The site on this DUF5133 domain-containing protein from Streptomyces posed a problem of mixed chemistry. Its helices and loops set nonpolar side chains among hydroxyl groups and charges of both signs, so a binder had to cover greasy surface without leaving polar groups stranded away from water.

Target sequence: MLLPDRNTVERLLRHYRTQEQSVLDGPCDLSVRRRFEDTAYTLCVLMGVRSTAEALVAAERYVATRASL

Starting nanobody (VHH): QVQLVESGGGLVQAGGSLKVSCAASGRTISNYTLAWFRQAPGKEREFVSGIRPGGSTLYADSVKGRFTISRDNTKNTVSLQMDSLKPEDTAVYYCAALKIDYDDDDDEILSLYWGQGTQVTVSS

Predicted starting complex, target first:
């Protein structure tokens, strides 16, 4: 089974955290909310898990399992 | 623009089987990762299964061994064969098409498209 690209997962995690902060910091338009949801669902697909909470745990483990070179 | 239309949902007894399909139009989806999500009443939408352009598959643990995802790039479709169905599989099933591209600065460009869903009801 092919594994997801580690750099892509790492960048998506950073996007998720930035987008989450933007949603939490106050009023945001629907396009920001849409991108946040799309990032979350993309992580679920890449990690093969049913929920965003599981996807974040799995993605963080995946990125941290071996430092890349 | 990609348009996705699900079909094949219905009512089935527990232990039964059902196949749902998703037809895409507007663009060929051969280079997209295709996925099924589902949402039961009062619950969050959850990932069920995915299939990459190269054919590798992913399954949520709750459906592993019972569900089989497949794609037919010539028909521009993705299908989900659901066997050994349980009442907890009752949900609206949504097809999704995902592509990740990169701009000149290596920033991700996500293209994520959704179908409108097909109802699957499993009676006990």
């Amino acid at each position: 089974m092919l594994l997801p690209d580690r750099n892509t997962v790492e960048r998506l995690l950073r996007h998720y955290r930035t987008q989450e902060q933007s949603v939490l910091d106050g009023p945001c338009d629907l396009s920001v909310r849409r991108r946040f949801e799309d990032t979350a669902y993309t992580l679920c697909v890449l990690m093969g898990v049913r929920s965003t909470a599981e996807a974040l745990v799995a993605a963080e483990r995946y990125v941290a399992t071996r430092a890349s070179l | 623009q990609v348009q996705l239309v699900e079909s094949g949902g219905g009512l089935v007894q527990a232990g039964g089987s059902l196949k749902v399909s998703c037809a895409a139009s507007g663009r060929t989806i051969s280079n997209y990762t295709l996925a099924w999500f589902r949402q039961a009443p009062g619950k969050e939408r959850e990932f069920v299964s995915g299939i990459r352009p190269g054919g590798s598959t992913l399954y949520a643990d709750s459906v592993k061994g019972r569900f089989t995802i497949s794609r037919d790039n010539t028909k521009n479709t993705v299908s989900l064969q659901m066997d050994s169905l349980k009442p907890e599989d009752t949900a609206v099933y949504y097809c999704a098409a995902l592509k990740i591209d990169y701009d000149d600065d290596d920033d991700e460009i996500l293209s994520l498209y959704w179908g409108q869903g097909t109802q699957v009801t499993v009676s006990s």

Both chains are numbered sequentially, without an antibody numbering scheme. All structures and binding effects here were computed, and only experiments could confirm them.

At the start, the nanobody's framework residues F37, R45, F47 and W114 covered a patch around target Y41, C44 and V45, while CDR3 reached target T8, R11, H15, D38 and T42. Each variant carried substitutions in the nanobody and was compared with the parent, the best design up to that point.

## A35L

A35 in CDR1, which only grazed target V45, became leucine. The variant was expected to be a much weaker binder. No reliable complex emerged, perhaps because the gap beside the valine was too small for a branched side chain.

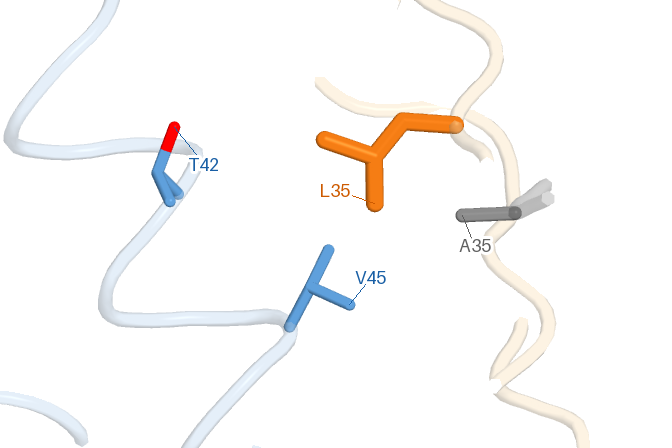
A35L near target T42 and V45, with the old side chain gray, the new one orange and target residues blue. In every panel, a dashed line is a polar contact in that particular model; the text follows the consensus of the predictions, so the two can differ.

## I100V

I100V shortened a CDR3 side chain that rested against target T8. This was computed to be unfavorable, and the binding geometry became uncertain. Valine keeps isoleucine's branching but lacks a carbon, which may have been needed to reach the target.

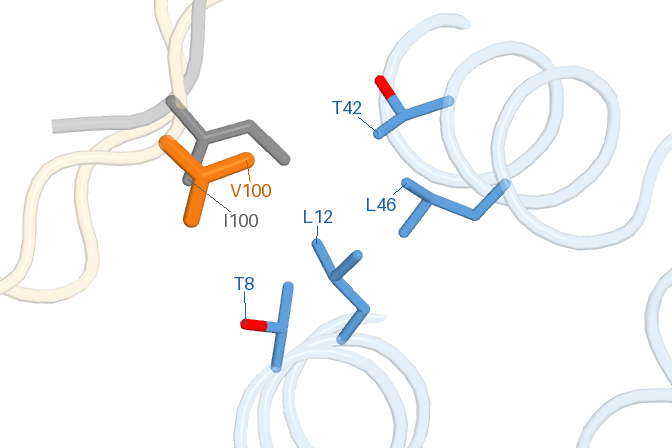
I100V with target T8, L12, T42 and L46.

## S56L and L58E

In CDR2, S56L replaced a serine that brushed target L2, and L58E a leucine lying against target M1 and G48. The pair was predicted to be tolerated, with no real gain. L56 packed against target M1 and L2, while E58 kept only marginal contact with G48. A gain and a loss may have cancelled, and the parent was retained.

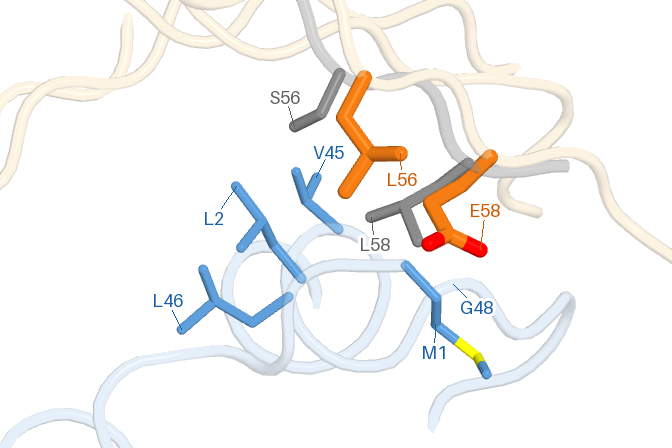
S56L and L58E with target M1, L2, V45, L46 and G48.

## E108Q

E108 in CDR3 leaned on target R11 and hydrogen-bonded to target H15. Changing it to glutamine was expected to reduce affinity sharply. The variant could not be placed with confidence. The amide may have given up attraction to the arginine while offering no extra nonpolar surface in return.

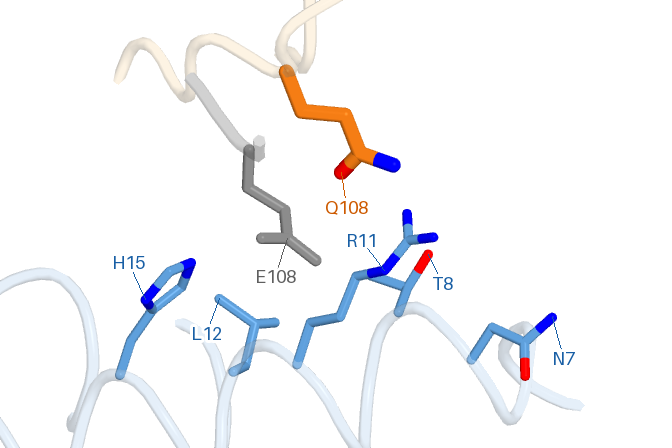
E108Q overlaid on the parent's pose, near target T8, R11, L12 and H15.

## L112H

L112H put an imidazole where a CDR3 leucine had packed against target D38. The result was a far poorer predicted binder, without a well-defined complex. Although histidine can pair with aspartate, a flat polar ring may have fitted this space less well than leucine.

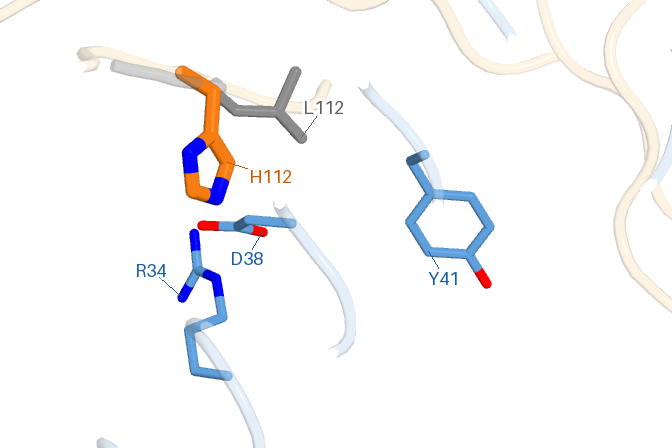
L112H overlaid on the parent's pose, near target R34, D38 and Y41.

## E108G

E108G removed the side chain that met target R11 and H15. This was predicted to be highly damaging, and no dependable pose was found. Glycine offers neither side-chain packing nor charge, and it may also have loosened the loop.

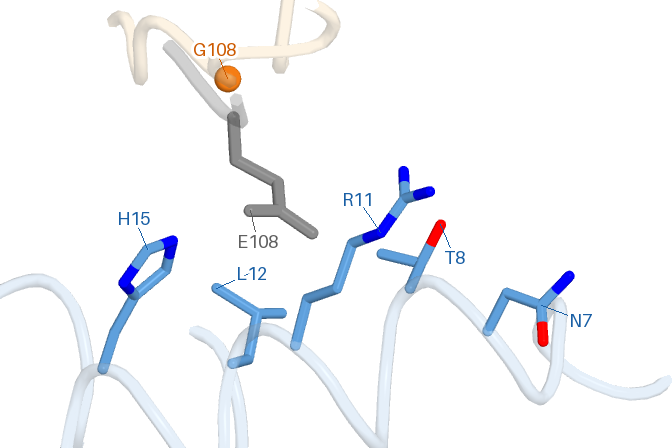
E108G overlaid on the parent's pose, near target T8, R11, L12 and H15.

## R52E and L112G

R52E reversed the charge of a CDR2 residue lightly touching target L2, P4 and L46, while L112G removed the leucine against target D38. Together they were computed to be very unfavorable. The complex was unresolved, and either the charge reversal or the lost packing could have been responsible.

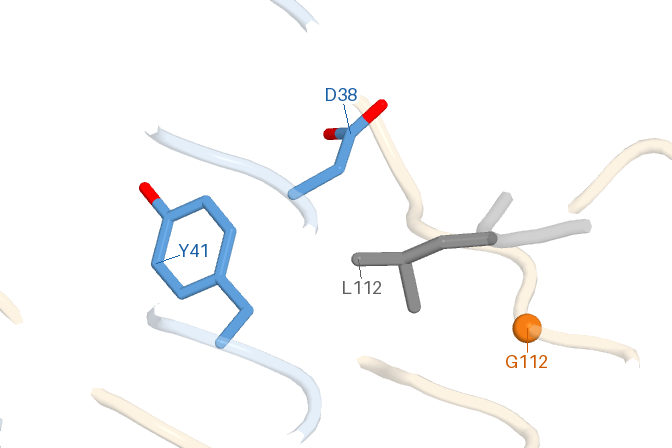
L112G with target D38 and Y41.

## L98V

L98 in CDR3, which packed against target T42 and V45, became valine. Predicted binding was essentially unchanged. V98 still met T42 but no longer packed against V45, suggesting that the latter contact was dispensable. The parent was kept.

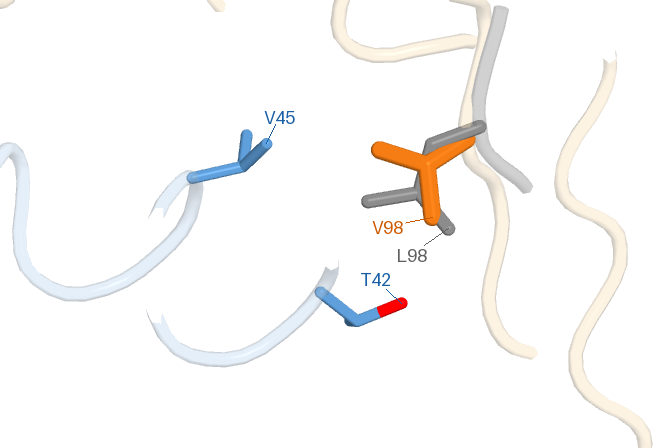
L98V with target T42 and V45.

## L58N

L58N placed a small amide where leucine had rested on target M1 and G48. The variant was expected to be a stronger binder and became the parent. N58 kept both contacts and added a hydrogen bond to the backbone of target V45. Elsewhere, nanobody A60 gained packing against target R50, and L110 against target T39. Asparagine probably satisfied a backbone group to which leucine could offer nothing.

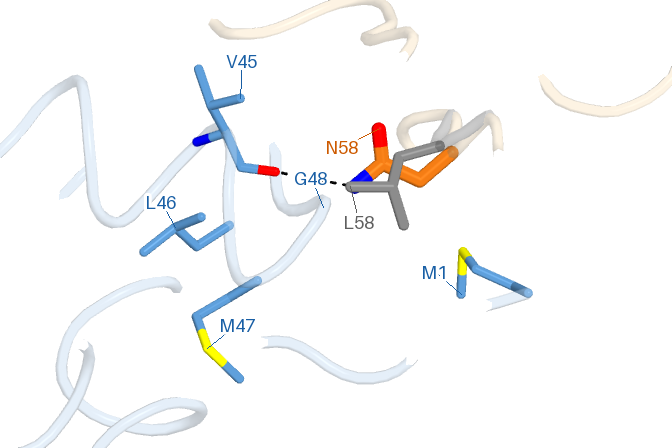
L58N with target M1, V45, L46, M47 and G48.

## A35L and R52E

A35L enlarged the alanine near target V45, and R52E replaced the arginine skimming target L2, L3, P4 and L46. The combination was expected to reduce affinity greatly, and it yielded no credible complex. A35L alone had been similarly damaging in the starting design, so little could be inferred about R52E.

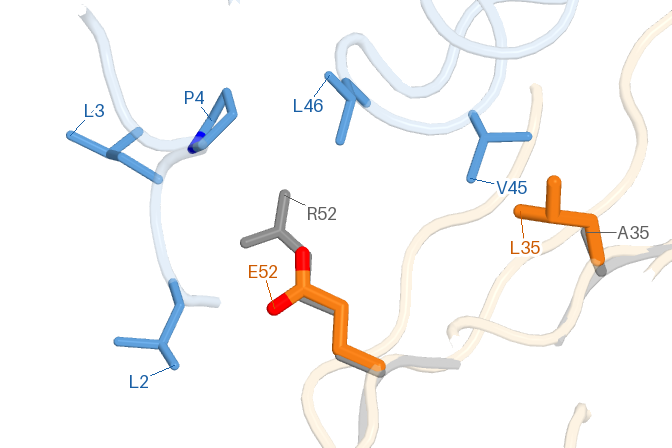
A35L and R52E overlaid on the parent's pose, near target L2, L3, P4, V45 and L46.

## A35L with N58 in place

A35L was next made alone in the new parent, where the alanine still just reached target V45. It was again a much poorer predicted binder, with an uncertain pose. The hydrogen bond from N58 apparently could not offset the presumed crowding.

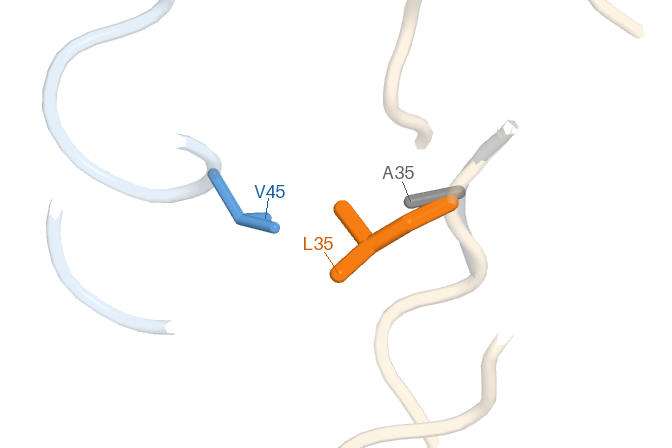
A35L overlaid on the parent's pose, beside target V45.

## A35D and D107S

A35D put a carboxylate at the position bordering target V45, and D107S removed one from CDR3 that barely reached target H15. The pair was predicted to be severely damaging. No convincing pose remained. Burying a charge beside valine would be costly, although the effect of D107S was not separated.

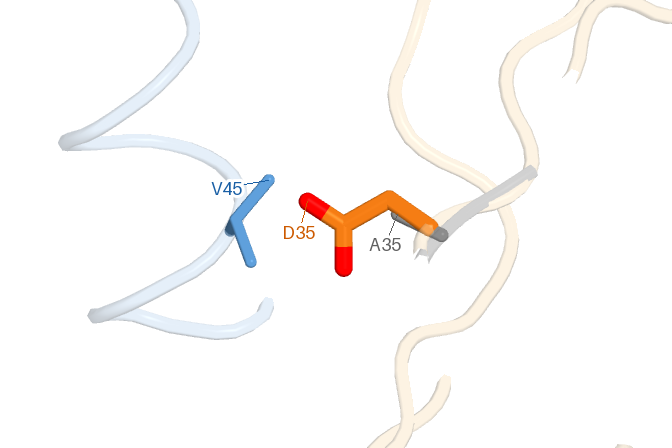
A35D overlaid on the parent's pose, beside target V45.

## A35I

Isoleucine then replaced A35, at its slight contact with target V45. This was computed to be strongly unfavorable, and the nanobody found no settled position. With leucine and isoleucine faring alike, size seemed to matter more than the pattern of branching.

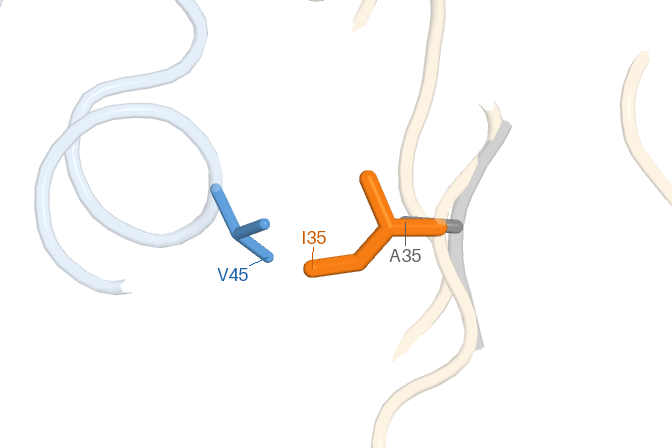
A35I overlaid on the parent's pose, beside target V45.

## I100L and L112K

I100L reshaped the side chain packed against target T8 and T42, while L112K replaced the leucine on target D38. The variant was expected to be a far weaker binder. No trustworthy complex formed, so there was no sign of a salt bridge between lysine and aspartate. A poorer fit at either position could explain the loss.

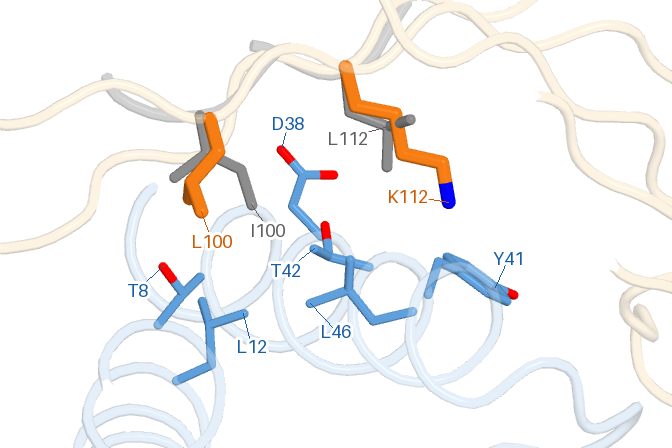
I100L and L112K overlaid on the parent's pose, near target T8, L12, D38, Y41, T42 and L46.

## E108I

In this parent, E108 packed against target R11, L12 and H15 and hydrogen-bonded to the histidine. Replacing it with isoleucine was expected to enhance affinity, and the substitution was carried forward. I108 packed against R11 and L12, while the hydrogen bond disappeared, as did packing between nanobody A60 and target R50.

The charge was therefore not essential, at least with N58 present. Isoleucine probably compensated through nonpolar contact with the leucine and the arginine's hydrocarbon stem, which glutamine and glycine were ill suited to provide.

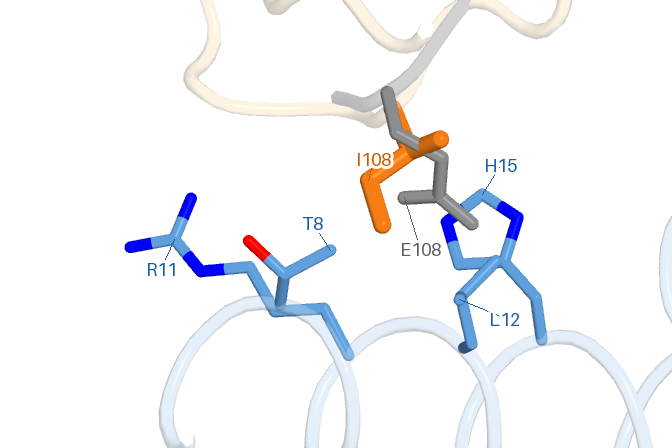
E108I with target T8, R11, L12 and H15.

## L112Y

L112Y exchanged the leucine against target D38 for a larger aromatic residue. The variant was a poorer predicted binder. Y112 kept the D38 contact and hydrogen-bonded to the backbone of target T42, but nanobody R52 lost its packing on target L2, and L98 on target T42. The ring may have displaced the interface enough to cost more than its hydrogen bond returned.

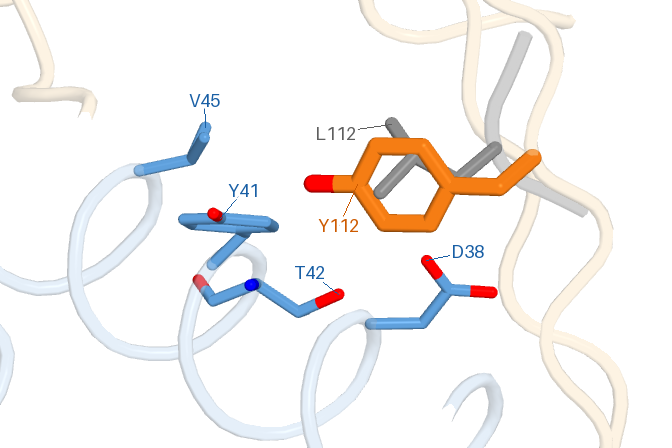
L112Y with target D38, Y41, T42 and V45.

## L98R and Y102K

L98R replaced the leucine on target T42 and V45, and Y102K a CDR3 tyrosine that hydrogen-bonded to target T8 and lay against target R11. Together they were predicted to be very damaging, leaving the binding mode undetermined. Arginine may have been hard to bury, or lysine repelled by R11, but neither was tested alone.

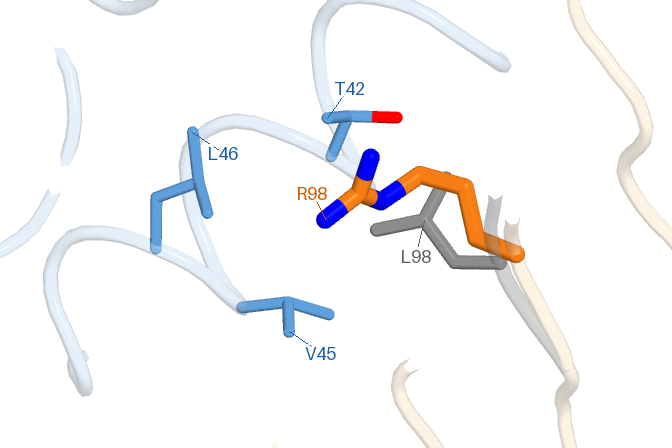
L98R overlaid on the parent's pose, near target T42, V45 and L46.

## N58L

N58L restored leucine where asparagine had touched target G48 and hydrogen-bonded to the backbone of target V45. The reversal was expected to reduce affinity markedly, and no reliable pose survived. This supported a role for the hydrogen bond, though the contacts did not explain why leucine had sufficed for a pose in the starting design.

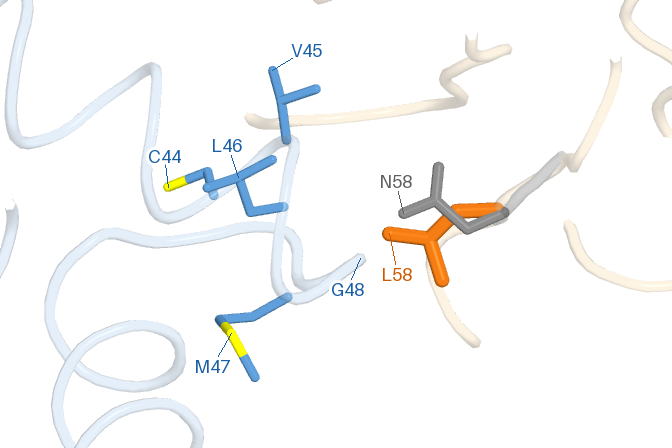
N58L overlaid on the parent's pose, near target C44, V45, L46, M47 and G48.

## Y59R and L110Y

Y59R changed a CDR2 tyrosine that grazed target G48, and L110Y a CDR3 leucine packed against target L12, D38, T39 and T42. The pair was predicted to be advantageous and was kept.

R59 still only grazed G48. Y110 packed against target L12, H15, R35 and T39 and hydrogen-bonded to Q19 and T39, while its backbone bonded to R35. Nanobody A60 regained target R50, I108 reached target H15, and W114 hydrogen-bonded to target D38, although I100 lost target T42. A ring tipped with a hydroxyl plausibly suited this mixed surface, but no variant separated its contribution from that of R59.

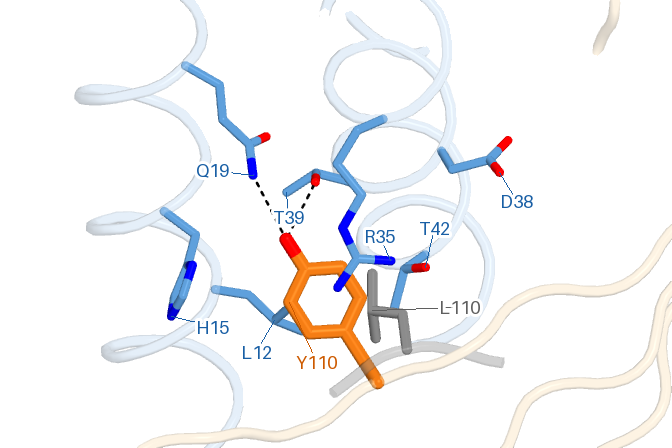
L110Y with target L12, H15, Q19, R35, D38, T39 and T42.

## What the predictions favored

The best design combined L58N, Y59R, E108I and L110Y. It had a confidently modelled interface and was expected to be a much stronger binder than the starting nanobody.

Final sequence: QVQLVESGGGLVQAGGSLKVSCAASGRTISNYTLAWFRQAPGKEREFVSGIRPGGSTNRADSVKGRFTISRDNTKNTVSLQMDSLKPEDTAVYYCAALKIDYDDDDDIIYSLYWGQGTQVTVSS

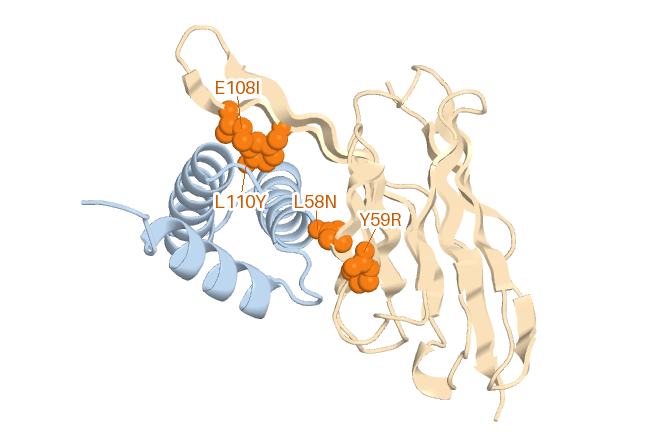
The final complex, with the target pale blue, the nanobody pale orange and side chains that differ from the start as orange spheres.

The modelled interface rested on nanobody F37, F47 and W114 around target Y41, C44 and V45, with E46 and D106 forming salt bridges to target R50 and R11, respectively. None of these was varied. Around them, the predictions favored asparagine at 58 for the backbone of target V45, isoleucine at 108 against target R11 and L12, and tyrosine at 110, tested only with R59, reaching target Q19 and T39.

They also favored keeping a small alanine at 35, isoleucine at 100 and leucine at 112, while either leucine or valine served at 98. The changes to avoid were added bulk at 35, shortening at 100, glutamine or glycine at 108, and histidine or tyrosine at 112. New charges at 35, 52, 98, 102 and 112 were suspect, though each was seen only alongside another substitution.